Nanobody substitutions against a U3 snoRNA-associated protein 6 domain

A glutamate set among leucine and isoleucine side chains marked this helical site on the U3 small nucleolar RNA-associated protein 6 N-terminal domain-containing protein of Aphanomyces astaci. All structures were modelled, and every verdict on binding was a prediction from the modelled interface, not a measurement.

Target: MADAVQYVMEKMIPELEDLQHLQIFTKDEVRQIVQKRRDFEYTMKRTPLRKVDCLRYIEYELNLDALRRQRKKRMGLTKLSLSDHSGMQRVHNIFDRALMKHRGDVDLWLQHIAFCKNTGSSKLLSKLFTK

Starting nanobody: QVQLQESGGGLVQAGGSLRLSCAASGSSFSSRFMTWYRQAPGKQREWVATMLNPVVKIYASSVEGRFTLSRDNAKNTVYLQMNSLKPEDTAVYYCNLLPSLGEYWGQGTQVTVSS

The two are predicted to dock like this:
């Protein structure tokens, strides 16, 4: 029977191939990204899911996206590709999973709404109307 | 172990400005979440703003456009510039390095905005 984490990791392959093909990250760096994401995804499956573990995963992904943007700018790459949106989408997904387990955490809800507004996500508009 | 010290509070008239400081000792926070919270007497602590990383800063809707986060990495200090202050901004303001520090809170810094 296939591991649920393995299925999640396999869905990341197109993004990771895009990053490597664009030479934004080396093969060794992509391998390190895969290892870190695998460790975080296993932690996300633990019971109980702790808020701090979700925030550590978000922190990692935001720092990774900042590095990606910095390198892309330095290389002069301006064309949009699959990897330009994947990191922020992953952060939104981690917030959603955290909120499913921490529904009473008002601050976490407000932080997610503010993040959606910062990124221009249509999910922000939906959450503002239901607040 | 990281320790945080809030400072810069005071009494100010409505429409005025203050700059709060959150100074860290023990380690750098340049790539860490830094969050400001506030608590008015008799009320629940509420989230104010978070520096998620040097680029991404998010604010509660009640303060967006009026409050601005910045940092000085050489001093291990994050600032909250509070402009156009209103009486409802009156509170004790706390900083925290979630997830690193969890639920540990300092004494905070009092901000009082008179009408």
């Amino acid at each position: 029977m296939a591991d649920a984490v393995q299925y999640v990791m396999e869905k990341m392959i197109p993004e990771l191939e895009d990053l490597q093909h664009l030479q934004i990250f080396t093969k060794d760096e992509v391998r390190q990204i895969v290892q870190k994401r695998r460790d975080f995804e296993y932690t996300m499956k633990r019971t109980p899911l702790r808020k701090v573990d979700c925030l550590r995963y978000i922190e990692y992904e935001l720092n990774l996206d900042a590095l990606r943007r910095q390198r892309k700018k330095r290389m002069g790459l301006t064309k949009l590709s699959l990897s330009d949106h994947s990191g922020m989408q992953r952060v939104h997904n981690i917030f959603d999973r955290a909120l499913m387990k921490h529904r009473g955490d008002v601050d976490l809800w407000l932080q997610h709404i503010a993040f959606c507004k910062n990124t221009g996500s249509s999910k922000l508009l939906s959450k503002l109307f239901t607040k | 172990q990281v320790q945080l010290q809030e400072s810069g509070g005071g009494l100010v008239q409505a429409g005025g400005s203050l700059r709060l400081s959150c100074a860290a000792s023990g380690s750098s926070f340049s790539s860490r979440f830094m969050t400001w919270y506030r608590q008015a007497p008799g009320k629940q602590r509420e989230w104010v703003a978070t520096m998620l990383n040097p680029v991404v800063k998010i604010y509660a809707s009640s303060v967006e456009g009026r409050f601005t986060l910045s940092r000085d990495n050489a001093k291990n200090t994050v600032y909250l510039q509070m402009n156009s202050l209103k009486p409802e901004d009156t509170a004790v303001y706390y900083c925290n390095l979630l997830p690193s520090l969890g639920e540990y809170w300092g004494q905070g810094t009092q901000v009082t905005v008179s009408s």

Numbering ran sequentially along each chain, with no antibody scheme. Initially, binder R32 and F33 met that glutamate, target E59, while binder W47 and I58 lay against the stretch from target D107 to N118. Each candidate carried substitutions in the binder and was compared with the baseline, the best design so far.

Candidate 1. T50S and V56D, both in CDR2, brought a large predicted loss. Binder T50 had only grazed target Q111, while V56 had rested against target F115. The candidate could not be placed reliably. A carboxylate may have suited that aromatic surface poorly, though neither substitution was tested alone.

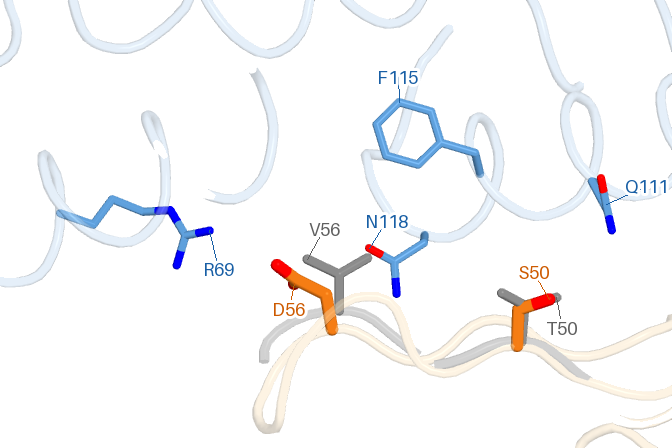
V56D and T50S are overlaid on the earlier pose, with old side chains gray, new ones orange and target R69, Q111, F115 and N118 blue. In every panel, a dashed line is a polar contact in that particular model; a bond that most other predictions lack is treated as absent in the text.

Candidate 2. S31T and R32N in CDR1, with N53T in CDR2, gave a predicted loss. Binder S31 had hydrogen-bonded through backbone to target N63, R32 had formed a salt bridge with target E59, and N53 had bonded to the backbone of target L62. The new pose was uncertain, but neutral asparagine could not have preserved the salt bridge, a plausible cost.

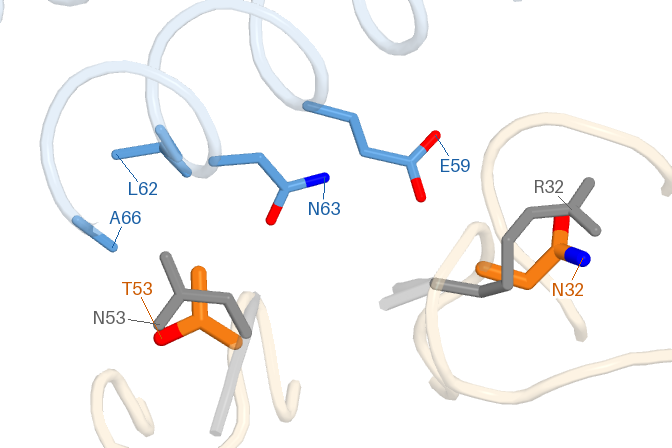
N53T and R32N are shown with target E59, L62, N63 and A66.

Candidate 3. With V55W and I58Y in CDR2, the result was a predicted loss. Binder V55 had brushed target R69, and binder I58 had nestled against target Q111, A114 and N118. No dependable pose emerged, so crowding by the larger rings remained a guess.

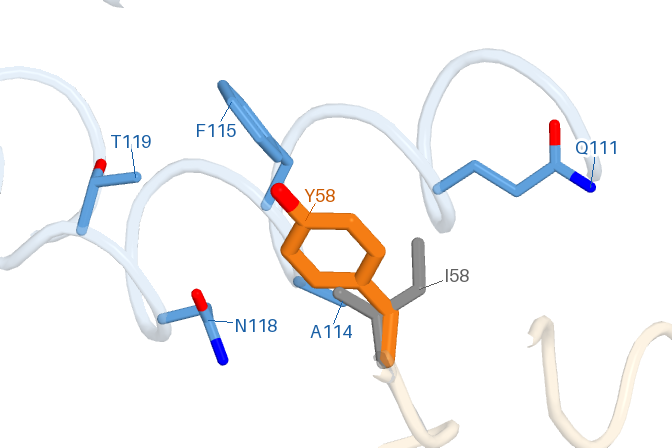
I58Y is overlaid on the earlier pose beside target Q111, A114, F115 and N118.

Candidate 4. V56Y in CDR2 and S100D in CDR3 produced a predicted gain and set a new baseline. Where valine had met target F115, tyrosine lay against target L62 and M88 and hydrogen-bonded to target D65 and R69. Its ring and hydroxyl seemed suited to this mixed nonpolar and charged patch. Position 100, previously unengaged, now skimmed target V52. Binder N53 gained a hydrogen bond to target N63, while binder E64 lost its salt bridge with target K117. The contacts pointed toward the tyrosine without isolating it.

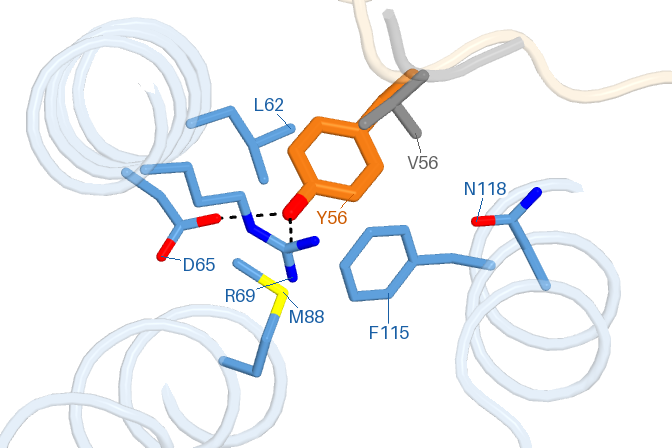
V56Y is shown with target L62, D65, R69, M88 and F115.

Candidate 5. S31T, P54K and L101D, one in each CDR, yielded a predicted gain and were carried forward. Binder T31 kept the backbone hydrogen bond to target N63 and added close contact with it, perhaps through its extra methyl group. Positions 54 and 101 had no lasting contacts before or after. Binder L52 also reached target N63, but N53 lost its hydrogen bonds, so the contacts explained the gain only partly.

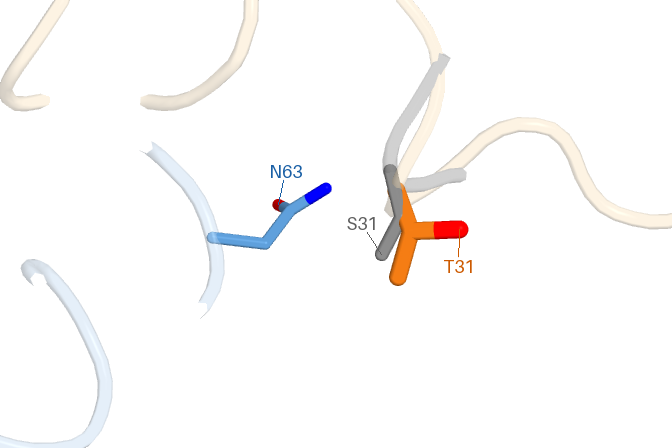
S31T is shown beside target N63.

Candidate 6. F33N in CDR1 and L52E in CDR2 led to a large predicted loss. Binder F33 had covered target I58, E59 and L62, and binder L52 had leaned on target L62 and N63. The model found no convincing placement. Polar replacements probably left this hydrophobic patch poorly covered, and the added glutamate may have been repelled by target E59.

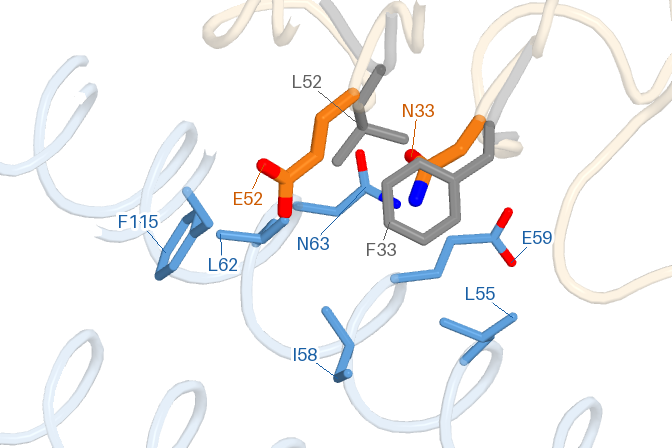
F33N and L52E are overlaid on the earlier pose near target I58, E59, L62 and N63.

Candidate 7. F29S in CDR1 with N53T came out as a predicted loss. Position 29 made no persistent contact either way. Threonine at 53 settled against target E59, L62 and N63, closer than asparagine had. Binder F33 traded target I58 for L55 and R56, and binder T31 lost its bond to target N63, although binder D100 gained a salt bridge with target R56. These mixed changes offered no clear cause.

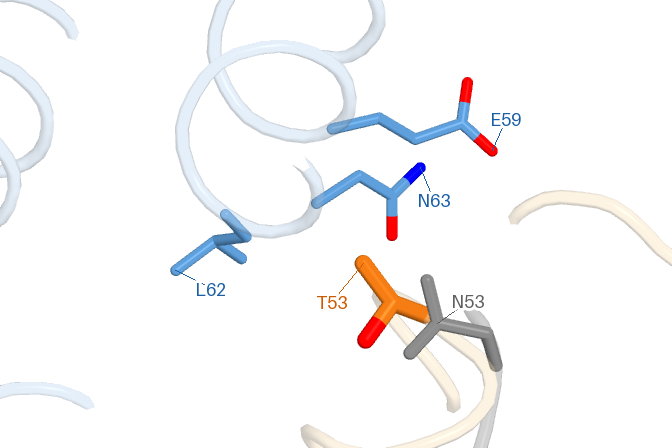
N53T is shown with target E59, L62 and N63, the old binder laid onto the new pose.

Candidate 8. T31S and R32Y in CDR1 registered a predicted loss. Position 31 exchanged its contacts with target N63 for a hydrogen bond to target E59. Tyrosine at 32 escaped the like charge of target R56 but held E59 only through a backbone hydrogen bond. Binder F33 also slipped off target I58 and L62. As in candidate 2, giving up the arginine's salt bridge may have contributed.

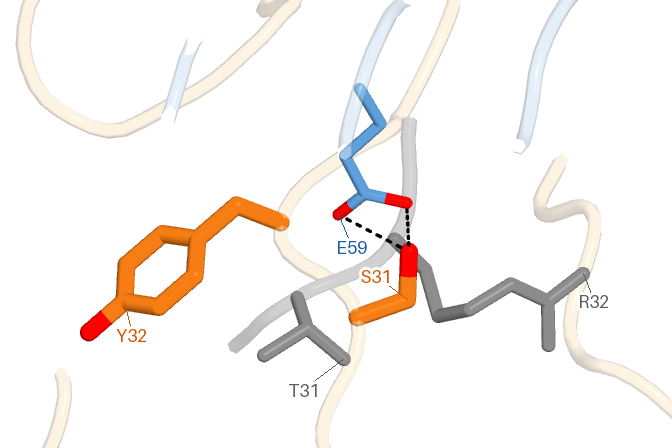
T31S and R32Y are shown with target E59, the old binder laid onto the new pose.

Candidate 9. For T50I and D100E, the outcome was a large predicted loss. Isoleucine pressed against target Q111, which threonine had only grazed, while position 100 shifted its faint contact from target K51 to R56. Binder I58 lost target Q111, and binder W47 lost its backbone bond to target D107. Added bulk may have displaced these neighbours, although that would not explain candidate 1, with a smaller serine at 50.

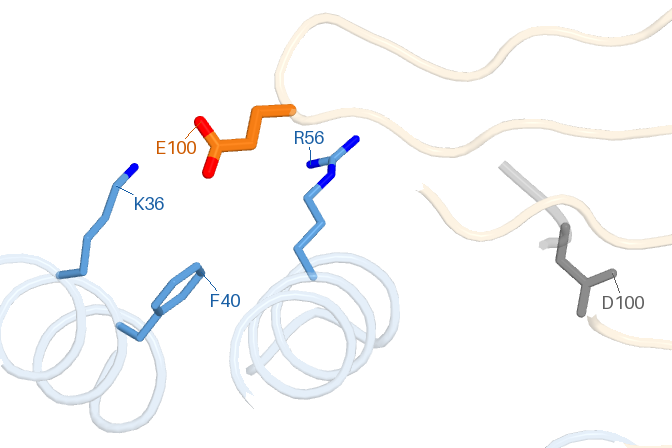
D100E is shown with target K36, F40 and R56, the old binder laid onto the new pose.

Candidate 10. K57A in CDR2 and P99D in CDR3 delivered a predicted gain and entered the baseline. Position 57 stayed marginally in touch with target N118. Binder P99 had rested on target L55, whereas aspartate only skirted target V52 and R56. The pose shifted: binder F33 gained target V52, L55 and R56 and gave up target I58. A more negative binder may have suited the basic patch around target R50, K51 and R56, but neither substitution could be credited alone.

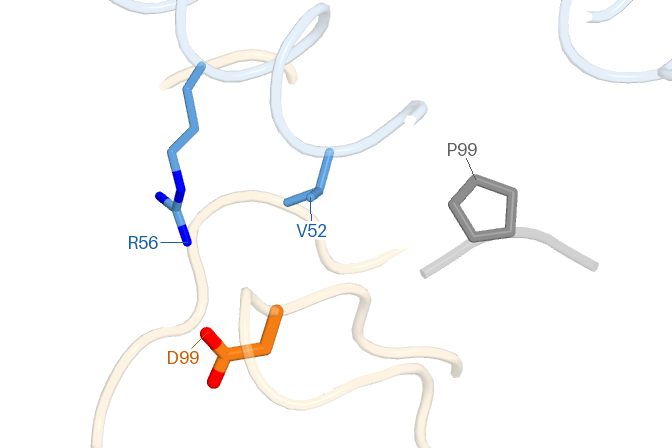
P99D is shown with target V52 and R56, the old binder laid onto the new pose.

Candidate 11. S28I and F29S in CDR1 left predicted binding essentially unchanged, and the baseline stood. Neither position engaged the target steadily before or after, which probably explained the tolerance.

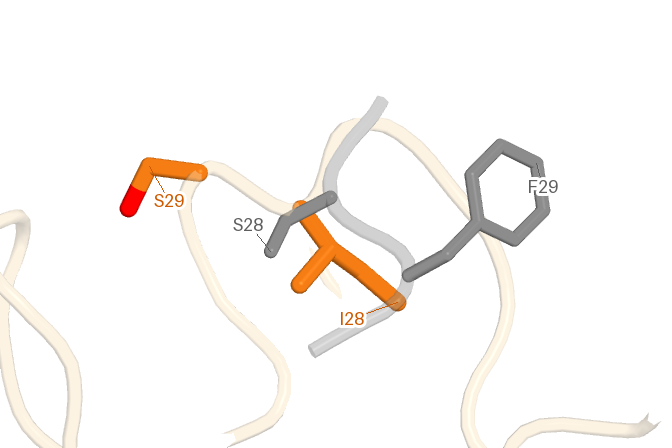
S28I and F29S are shown, with no target residue close enough to draw.

Candidate 12. Combining F33L with L52S incurred a large predicted loss. Binder F33 had spanned target V52, L55, R56 and E59, and binder L52 had covered target L62. The candidate had no trustworthy pose. Shrinking both side chains probably removed too much nonpolar surface.

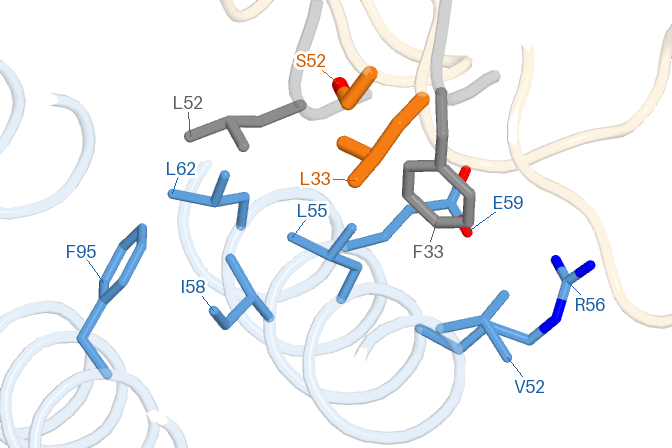
F33L and L52S are overlaid on the earlier pose near target V52, L55, R56, E59 and L62.

Candidate 13. N53T and V55T in CDR2 made little predicted difference and were not kept. Position 53 swapped a hydrogen bond to target N63 for close contact with target E59, L62 and N63, while position 55 stayed unengaged. Binder I58 lost target A114 and F115. The changes may have balanced, suggesting that threonine at 53 had not necessarily caused the earlier losses.

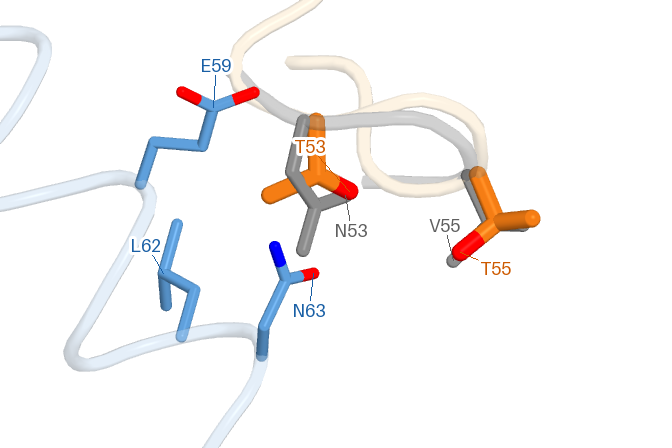
N53T and V55T are shown with target E59, L62 and N63.

Candidate 14. Pairing S28I with V55T held predicted binding about level, so the baseline remained. Both positions lacked sustained target contact with either side chain, consistent with candidates 11 and 13.

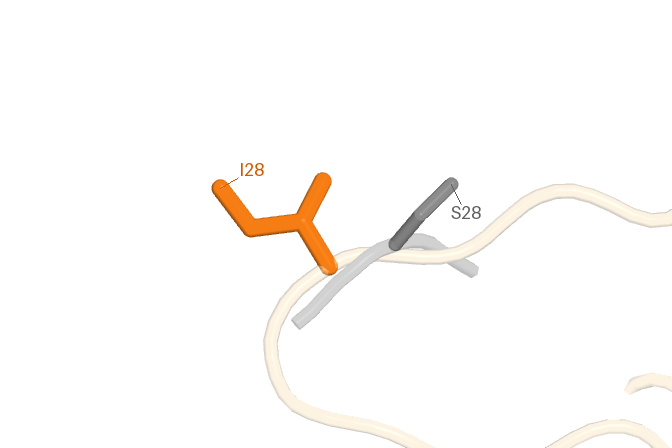
S28I is shown, with no target residue near enough to include.

Candidate 15. F33L with Y59F in CDR2 resulted in a large predicted loss. Of the phenylalanine's partners, target V52, L55, R56 and E59, leucine retained only L55. Binder position 59 brushed target A114 with or without its hydroxyl. The missing ring at 33 was therefore the likelier cause, suggesting that hydrophobicity alone was insufficient there.

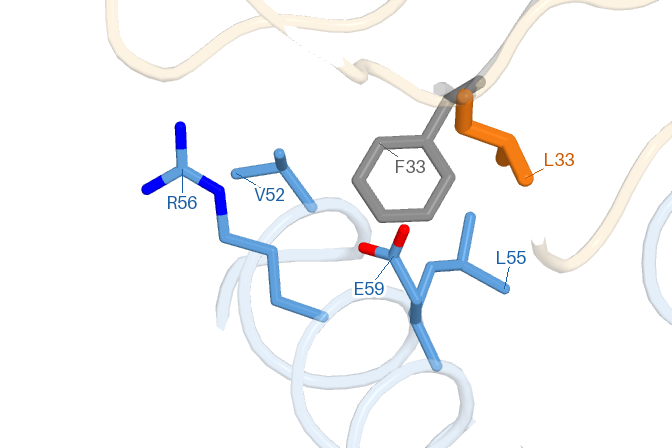
F33L is shown with target V52, L55, R56 and E59.

Candidate 16. L52W and N53L in CDR2 returned a large predicted loss. Binder L52 had fitted against target L62, and N53 had hydrogen-bonded to target N63. The new arrangement was unresolved. Tryptophan may have been too bulky, and leucine's side chain could not hydrogen-bond.

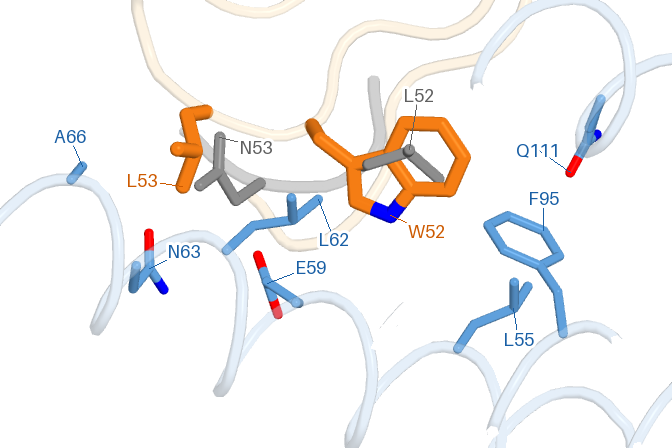
L52W and N53L are shown near target L55, E59, L62 and N63.

Candidate 10 was the best overall, carrying S31T, P54K, V56Y, K57A, P99D, S100D and L101D. It showed a large predicted gain over the start, with a confidently modelled interface.

Final nanobody: QVQLQESGGGLVQAGGSLRLSCAASGSSFSTRFMTWYRQAPGKQREWVATMLNKVYAIYASSVEGRFTLSRDNAKNTVYLQMNSLKPEDTAVYYCNLLDDDGEYWGQGTQVTVSS

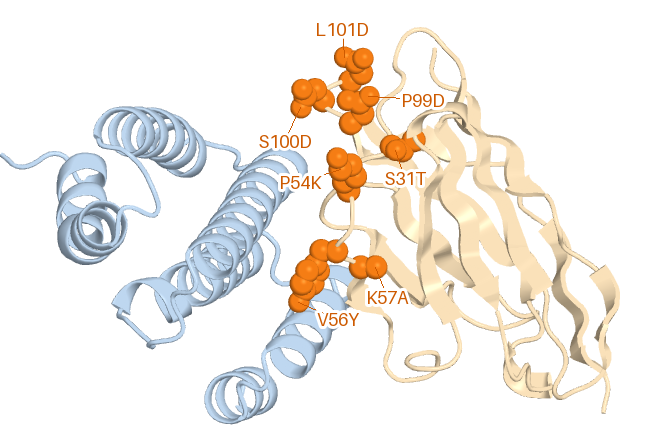
The final complex is shown with the target pale blue, the binder pale orange and side chains that differ from the start as orange spheres.

The predictions favored an aromatic ring at binder 33 across target V52, L55, R56 and E59, arginine at 32 paired with target E59, and a medium-sized hydrophobe at 52 against target L62. They also favored tyrosine at 56, which in the final pose touched target L62 and F115 and hydrogen-bonded to target N118. Binder W47 and I58 provided nonpolar cover around target Q111 and A114. At the basic end of the site, binder L98 lay against target K51 and V52, and an acidic CDR3 was preferred, with D100 forming a salt bridge to target R56 despite nearby target D53.

Binder positions 28 and 29 appeared tolerant, as did threonine at 53 and 55 in the final background. Since substitutions always came in groups, single-position preferences remained inferences. On that basis, the predictions argued against removing the ring at 33 or the charge at 32, making 52 polar or much larger, placing an acid at 56, or replacing threonine at 50.